Side-chain substitutions in a minibinder against an Acinetobacter esterase

The starting design was a 93-residue minibinder that laid its second and third helices against a mostly helical face of its target, pimeloyl-[acyl-carrier protein] methyl ester esterase from Acinetobacter. Nothing here was measured; every structure and outcome is a prediction.

Target sequence: MGVLPLQPLAHELQQQGHRVSIYDIFDPDQIPTALIHEALNANVLVGWSLGGQLAVTLSAYLLTRDQQVRPVITLASNPCFVASSHWPHAMPVQAFDQFQQQYLIHSDATLKQFYFNICRGDKNAKIQWQTLLKGVFKPNEPLYVQGLQWLKQLDVLEALKKIPSHHIFAAHDQLVPMTAVHALQQQYSCEVIQGVSHSFPVFYAKMTAERIQNYLQQQ

Starting binder: MPANRMSPEDKAALRRLIAAHRAGGDERDLALASFLELFLDIFDAIDDDDTEENREFFELNAEILGEFGQSPRVSESIREFVEEFQRRRRAAA

Here is the predicted structure of the unmutated complex.
């Protein structure tokens, strides 16, 4: 999934006076040196979906490097995207395994339908989906395969305990269940945006930037 | 056959394919059934109104279904359904 269409969000945050750098998804076991250098100078990390898990991982890593705490804001994310016995608030394992089999059967068709599920639940989902397919879809991209593996494997629940965080969710998200929101709000700062889907950071950049700013101002 | 949506007859055929693949029960058949179900959900969501938006949405999804049906890994029954659906769609255009 990555950071693909987050340029409008970055622009809105820049209009608010923030210095913003955008990075694509990365291997959490081999964090790029250029990313580390940029992030050592950051005051907050923001991540969408898988990027939320990676932002938590990066913040926890940076804490070991310079002993500075960097708050994380997640957008439509889940500490663990695939259900387990200790975190059942995610996609069932069988559903994820079926998605992986579909990808093996026809990767491009499967990914195009996955993009629809990102938008599904928003009244503008059809137009949003067409925009994603025209602007961000790349057939046979190796990073998609690696991103799917990280979605299956990553569990950032322990890292979250070490880091201040705020989690922004969509009420109609097809990938992050409301049970995850209910579980996280017991220990972490959370908010839910009504009327939007998993796609909100892409298509509601101004509103998303305002919510990020409101949280930052309250700290 | 409408140019902007899947016909009720085609939806019924798709439901039969979904059920047949679920009854098969192996991993491939279940993955195929799940994939077809998502197409059915999408085609059911298309409004009956003949608007440019609905025609474009239908055509995009019909194209994706056509790509899926060309995979050597789909069952013969799915391939046959998709080929006939695409033939009828092209004839209606």
């Amino acid at each position: 999934m990555g950071v693909l269409p987050l340029q409008p969000l970055a622009h809105e945050l820049q209009q608010q006076g923030h210095r913003v750098s955008i990075y694509d998804i990365f291997d959490p076991d081999q964090i790029p040196t250029a990313l580390i250098h940029e992030a050592l100078n950051a005051n907050v990390l923001v991540g969408w979906s898988l990027g939320g898990q990676l932002a938590v991982t990066l913040s926890a890593y940076l804490l070991t490097r310079d002993q500075q705490v960097r708050p994380v804001i997640t957008l439509a994310s889940n500490p663990c995207f695939v259900a387990s016995s200790h975190w059942p608030h995610a996609m069932p394992v069988q559903a994820f395994d079926q998605f992986q089999q579909q990808y093996l059967i026809h990767s491009d068709a499967t990914l195009k339908q996955f993009y629809f599920n990102i938008c599904r639940g928003d009244k503008n989902a059809k137009i949003q989906w067409q925009t994603l397919l025209k602007g961000v879809f790349k057939p046979n991209e190796p990073l998609y395969v690696q991103g799917l593996q990280w979605l299956k494997q990553l569990d950032v629940l322990e890292a979250l305990k070490k880091i201040p965080s705020h989690h922004i969710f969509a009420a109609h998200d097809q990938l992050v269940p409301m049970t995850a929101v209910h579980a996280l709000q017991q220990q972490y700062s959370c908010e839910v945006i009504q009327g939007v889907s998993h796609s909100f950071p892409v298509f509601y950049a101004k509103m998303t930037a305002e919510r990020i700013q409101n949280y930052l101002q309250q700290q | 056959m409408p140019a902007n949506r899947m016909s009720p007859e085609d939806k019924a055929a798709l439901r039969r394919l979904i059920a047949a693949h679920r009854a098969g029960g192996d991993e491939r058949d279940l993955a195929l059934a799940s994939f077809l179900e998502l197409f059915l959900d999408i085609f059911d969501a298309i409004d009956d109104d003949d608007t440019e938006e609905n025609r474009e949405f239908f055509e995009l999804n019909a194209e994706i279904l056509g790509e899926f049906g060309q995979s050597p890994r789909v069952s013969e029954s799915i391939r046959e359904f998709v080929e006939e659906f695409q033939r009828r769609r092209r004839a209606a255009a």

Binder helix 2 ran from target Q101 and Q102 past Q113 to R120. Helix 3 came back from target K126 across W129 to H106, and the loop after it rested on target I105. Each design below was made from, and compared with, the best one so far, which I call the baseline.

The first design carried F57L. In helix 3, F57 had rested against target F116, K126 and W129. Given this substitution, the model expected greatly diminished binding. The leucine touched target W129 and L133, while binder L60 lost its hold on both. Leucine probably could not span the space that the ring had filled.

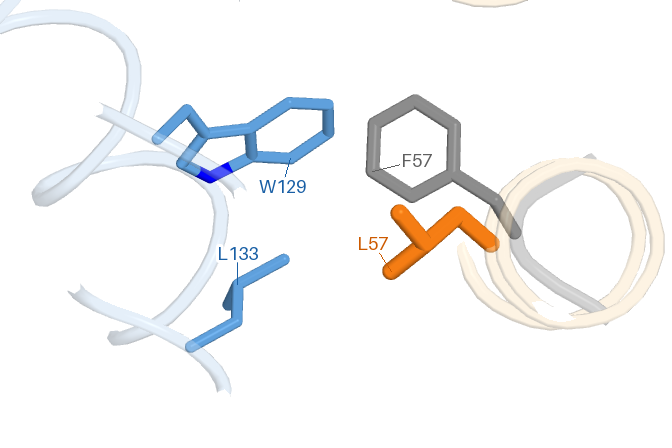
F57L near target W129 and L133, with the old binder laid onto the new pose, the old side chain gray, the new one orange and target residues blue. These views use one predicted model apiece and draw its polar contacts as dashes; only those that persist from model to model count as bonds in the text.

I64W changed a helix 3 residue that sat among target A109, K112 and W129. The predicted consequence was severely weakened binding. The variant could not be placed reliably on the target, so it is only an inference that the indole was too bulky for this spot.

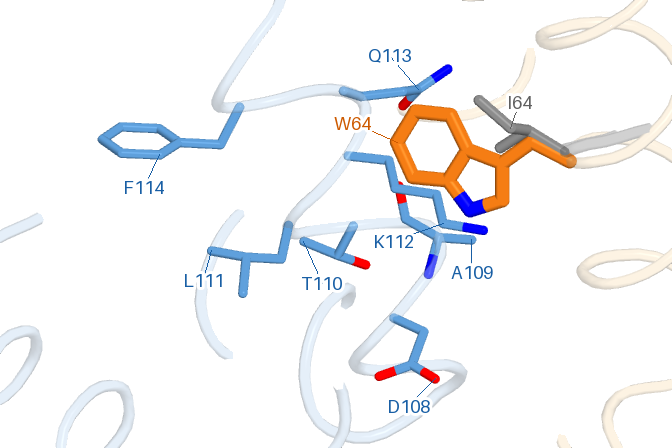
I64W laid onto the earlier pose, beside target residues D108 through F114.

I42M replaced a helix 2 isoleucine that leaned on target F116. After this substitution, the computed affinity was higher, and the design became the baseline. Methionine kept target F116 and also reached Q113 and W129. Its longer, unbranched chain likely suited a patch where it could bend to meet both aromatic rings.

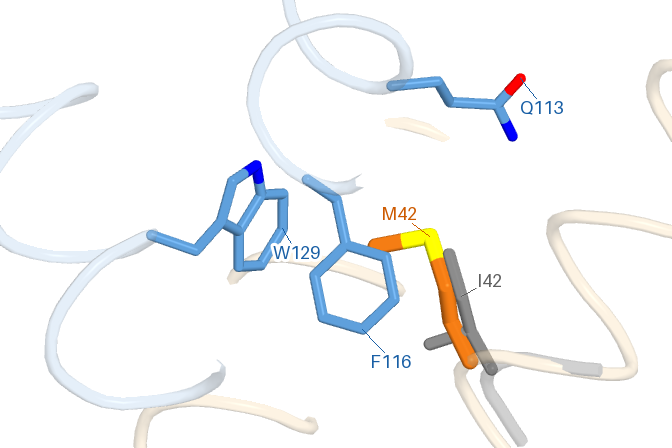
I42M with target Q113, F116 and W129.

With M42 in place, F68S altered a helix 3 residue that only grazed target I105, H106 and A109. In this binder, the substitution sharply reduced predicted binding. Serine made no lasting contact with the target, and the binder docked differently. Such light contacts hardly explain the loss; the ring may have been supporting the binder's own helices.

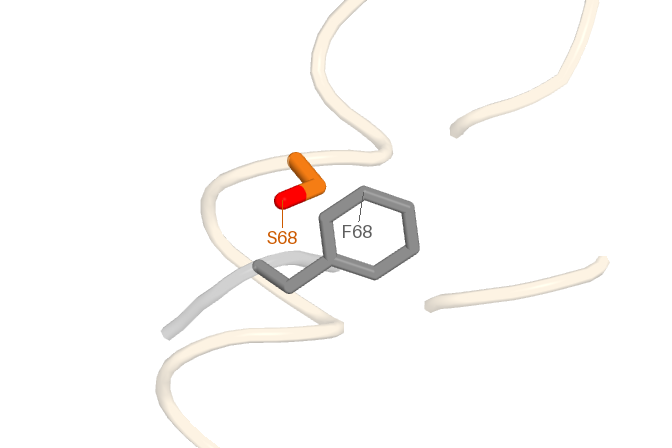
F68S, with the old binder laid onto the new pose.

F35T exchanged the helix 2 ring that nestled among target Q102, A109, T110 and Q113. Benchmarked against the baseline, the variant ranked far lower for predicted binding. Threonine found no stable partner, and the binder sat in another orientation. A short, partly polar side chain presumably left this hollow unfilled.

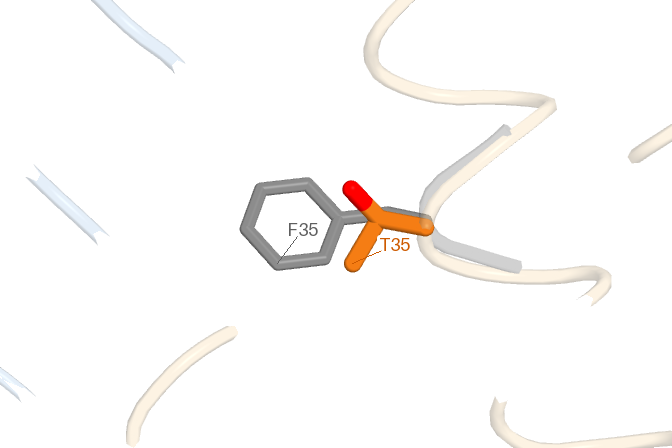
F35T, with the earlier binder superimposed on the new pose.

In helix 2, A31N changed an alanine that touched target Q101 and made a backbone hydrogen bond to target Q102. The model judged it likely detrimental to binding relative to the baseline. The binder took a different pose, in which N31 merely brushed target P92. The original close approach may have left little room for a larger, polar group.

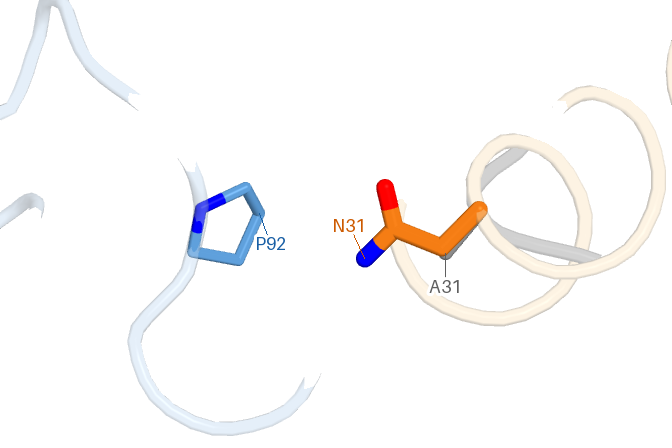
A31N near target P92, with the old binder laid onto the new pose.

F35V returned to the phenylalanine surrounded by target Q102, A109, T110 and Q113. Given valine there, the model expected much poorer binding. No dependable pose emerged. Since nonpolar valine and the similarly shaped threonine both fared badly, the missing size and flat face of the ring seemed to matter more than polarity.

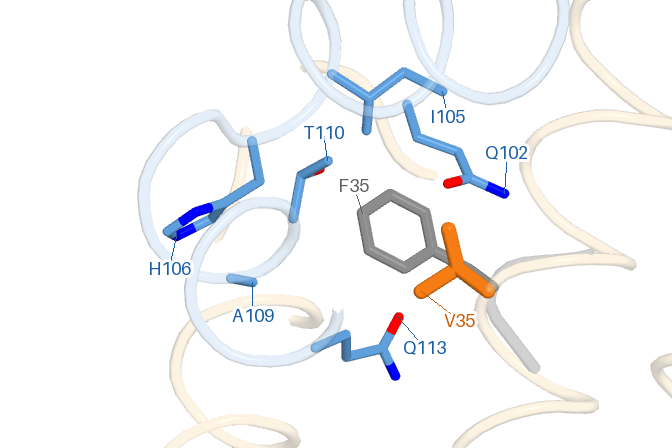
F35V laid onto the earlier pose, with target Q102, I105, H106, A109, T110 and Q113.

I64Y put tyrosine where isoleucine met target A109, K112 and W129. The computed consequence was weakened binding. Tyrosine retained target K112 and W129 but lost A109, and across the interface binder A31 and S34 gave up their hydrogen bonds to target Q102, although other contacts formed. Together with the tryptophan result, this suggested that position 64 suited a compact aliphatic side chain.

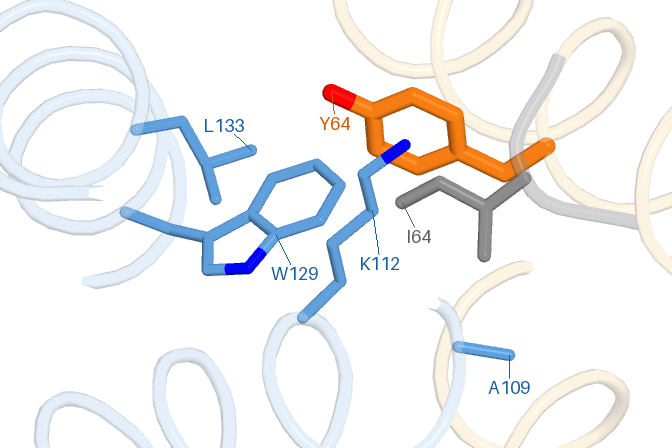
I64Y with target A109, K112, W129 and L133.

V74Y lay in the loop after helix 3, where valine made only glancing contact with target I105. After the substitution, the modelled affinity was far lower. Tyrosine hydrogen-bonded to target Q98, but in a different docking arrangement. The large ring may not have fitted the original one, and the new bond evidently did not compensate.

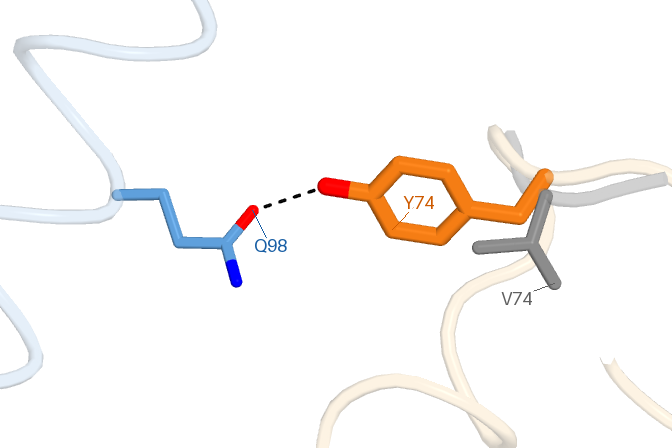
V74Y near target Q98, with the old binder laid onto the new pose.

F57L then came up again, this time alongside M42, with the phenylalanine still against target F116, K126 and W129. In this binder, it reduced predicted binding, though less drastically than before. Leucine touched target K126, W129 and Q130, and binder E53 lost its salt bridge to target K126. In both backgrounds leucine failed to pack against target F116, a plausible common cause.

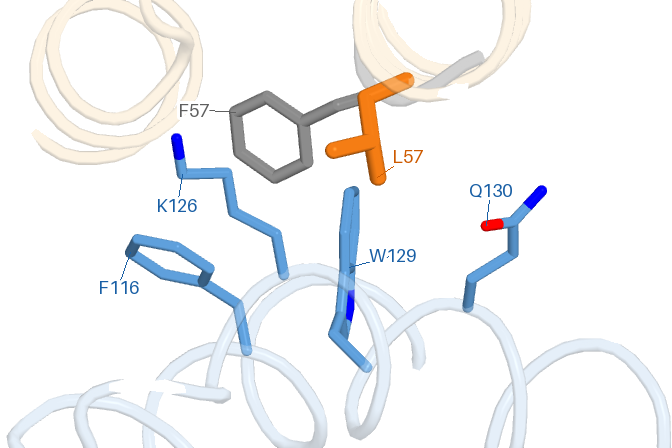
F57L with target F116, K126, W129 and Q130.

L38Q changed a helix 2 leucine that lay against target Q113. Benchmarked against the baseline, the variant ranked higher for predicted binding, and Q38 was carried forward with M42. Glutamine preserved that packing and added a hydrogen bond to target Q102, while binder F35 gained contact with target H106. An amide probably suited this glutamine-rich surface well enough to outweigh losing binder A31's bond to target Q102 and binder E53's salt bridge.

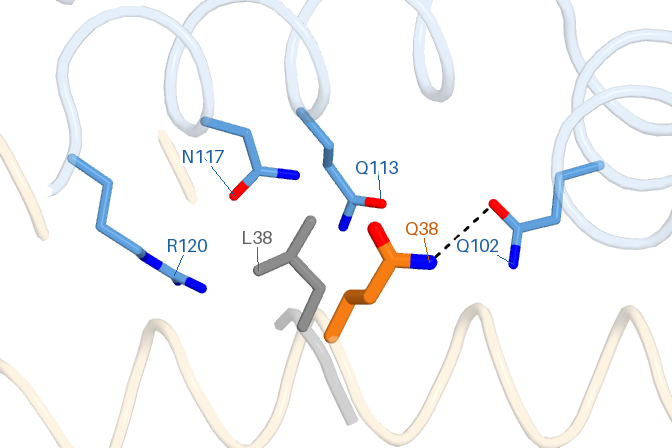
L38Q with target Q102, Q113, N117 and R120.

Early in helix 2, E27M replaced a glutamate resting on target Q101. Relative to the baseline, it was predicted to be roughly neutral for binding, and it was not kept. Methionine rested on the same residue, which suggested that the charge mattered little at this edge of the interface.

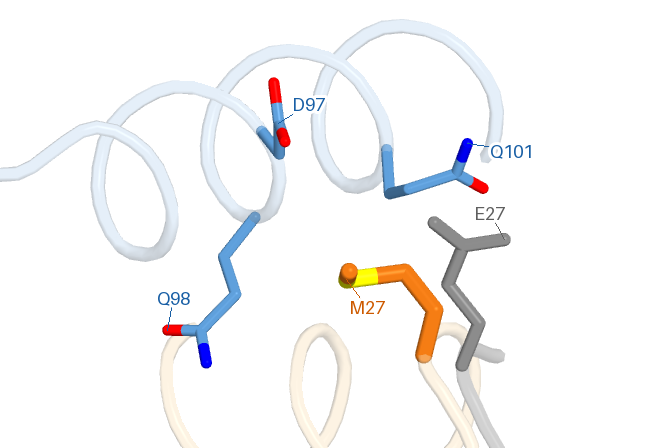
E27M with target D97, Q98 and Q101.

L60I moved the branch point of a helix 3 side chain that by now touched target W129, Q130 and L133. Given this substitution, the model expected greatly diminished binding. The pose shifted, with isoleucine against target F116, K126 and W129, and binder A31, L32 and M42 lost their packing on target Q101, I105 and F116, respectively. Branching next to the backbone may have changed how the helix seated, even at the same side-chain volume.

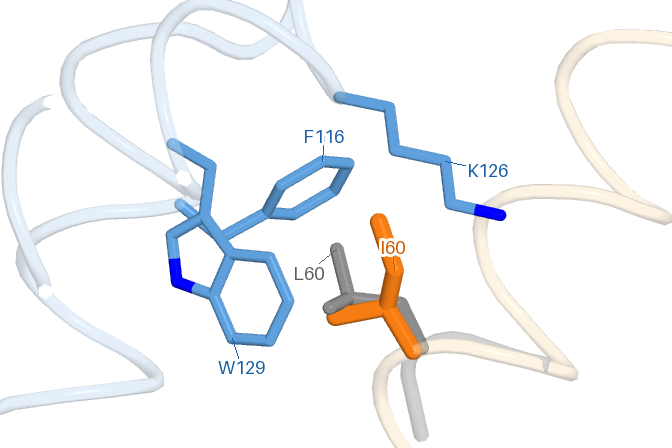
L60I near target F116, K126 and W129, with the old binder laid onto the new pose.

Next along helix 3, N61Y replaced an asparagine that contacted target W129. The predicted consequence was weakened binding. Tyrosine kept that contact and both packed against and hydrogen-bonded to target Q113, but binder M42 no longer reached target W129. The ring possibly won its contacts by crowding out a more useful neighbor.

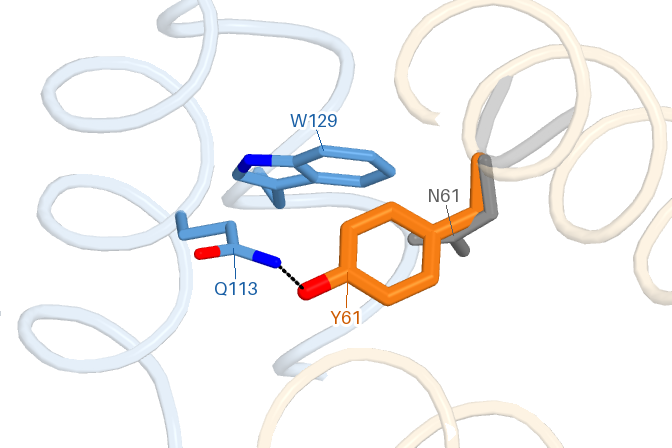
N61Y with target Q113 and W129.

F57D put aspartate in place of the ring lying against target F116, K126 and W129. Afterward, the computed affinity was far lower. The model settled on no trustworthy pose. A short, charged group would be expected to lose the aromatic packing and be costly to bury, even with a lysine nearby.

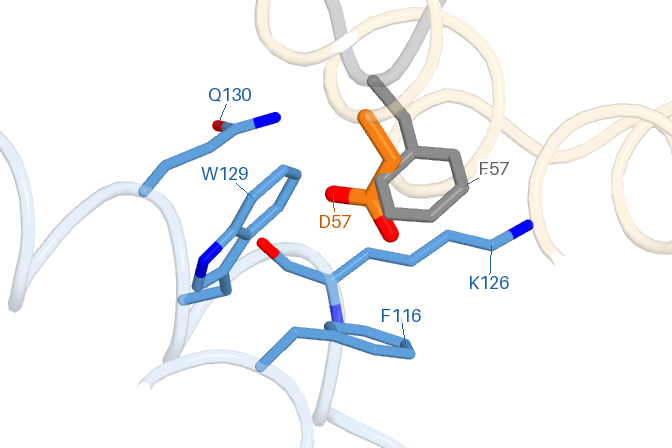
F57D laid onto the earlier pose, with target F116, K126, W129 and Q130.

A45M lengthened a helix 2 residue that made a backbone hydrogen bond to target K126. In this binder, the substitution boosted predicted binding, and it was kept. The hydrogen bond remained, and the methionine added packing against target F116. It likely covered more of that ring without displacing anything else.

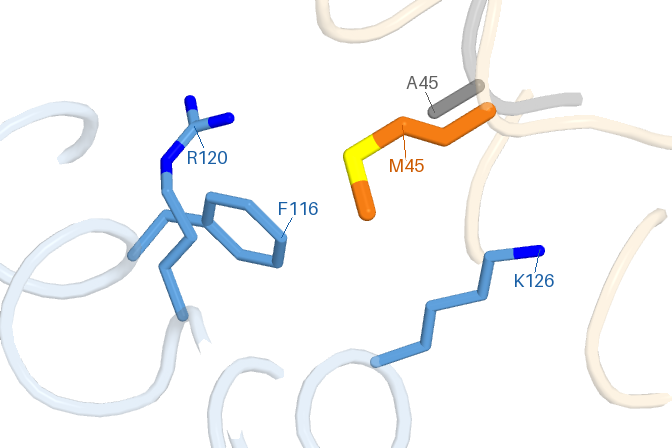
A45M with target F116, R120 and K126.

The best design overall was I42M+L38Q+A45M, which ranked far above the start for predicted binding and had a confidently modelled interface.

Final binder: MPANRMSPEDKAALRRLIAAHRAGGDERDLALASFLEQFLDMFDMIDDDDTEENREFFELNAEILGEFGQSPRVSESIREFVEEFQRRRRAAA

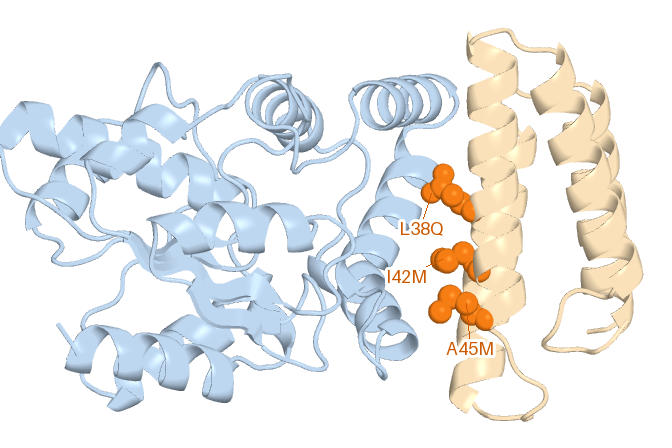
The whole final complex, with the target pale blue, the binder pale orange and the side chains from I42M+L38Q+A45M as orange spheres.

For this target, the predictions favored a nonpolar cluster around target F116 and W129: an aromatic ring at binder position 57, leucine at 60, a compact isoleucine at 64, and flexible methionines at 42 and 45. Toward the other end, they favored binder F35 in the hollow by target A109 and T110, with a hydrogen-bonding glutamine at binder position 38 facing target Q102 and Q113. Salt bridges from binder D41 to target R120 and from binder E67 to target K112 flanked this core, though neither binder residue was varied.

The predictions also favored keeping binder A31, N61, F68 and V74, even though the last two hardly met the target, while position 27 tolerated methionine. They argued against shrinking the phenylalanines at 35, 57 or 68, introducing beta branching at 60, and putting large aromatics at 61, 64 or 74. Added contacts were predicted to help when they left the pose and the neighboring packing largely intact.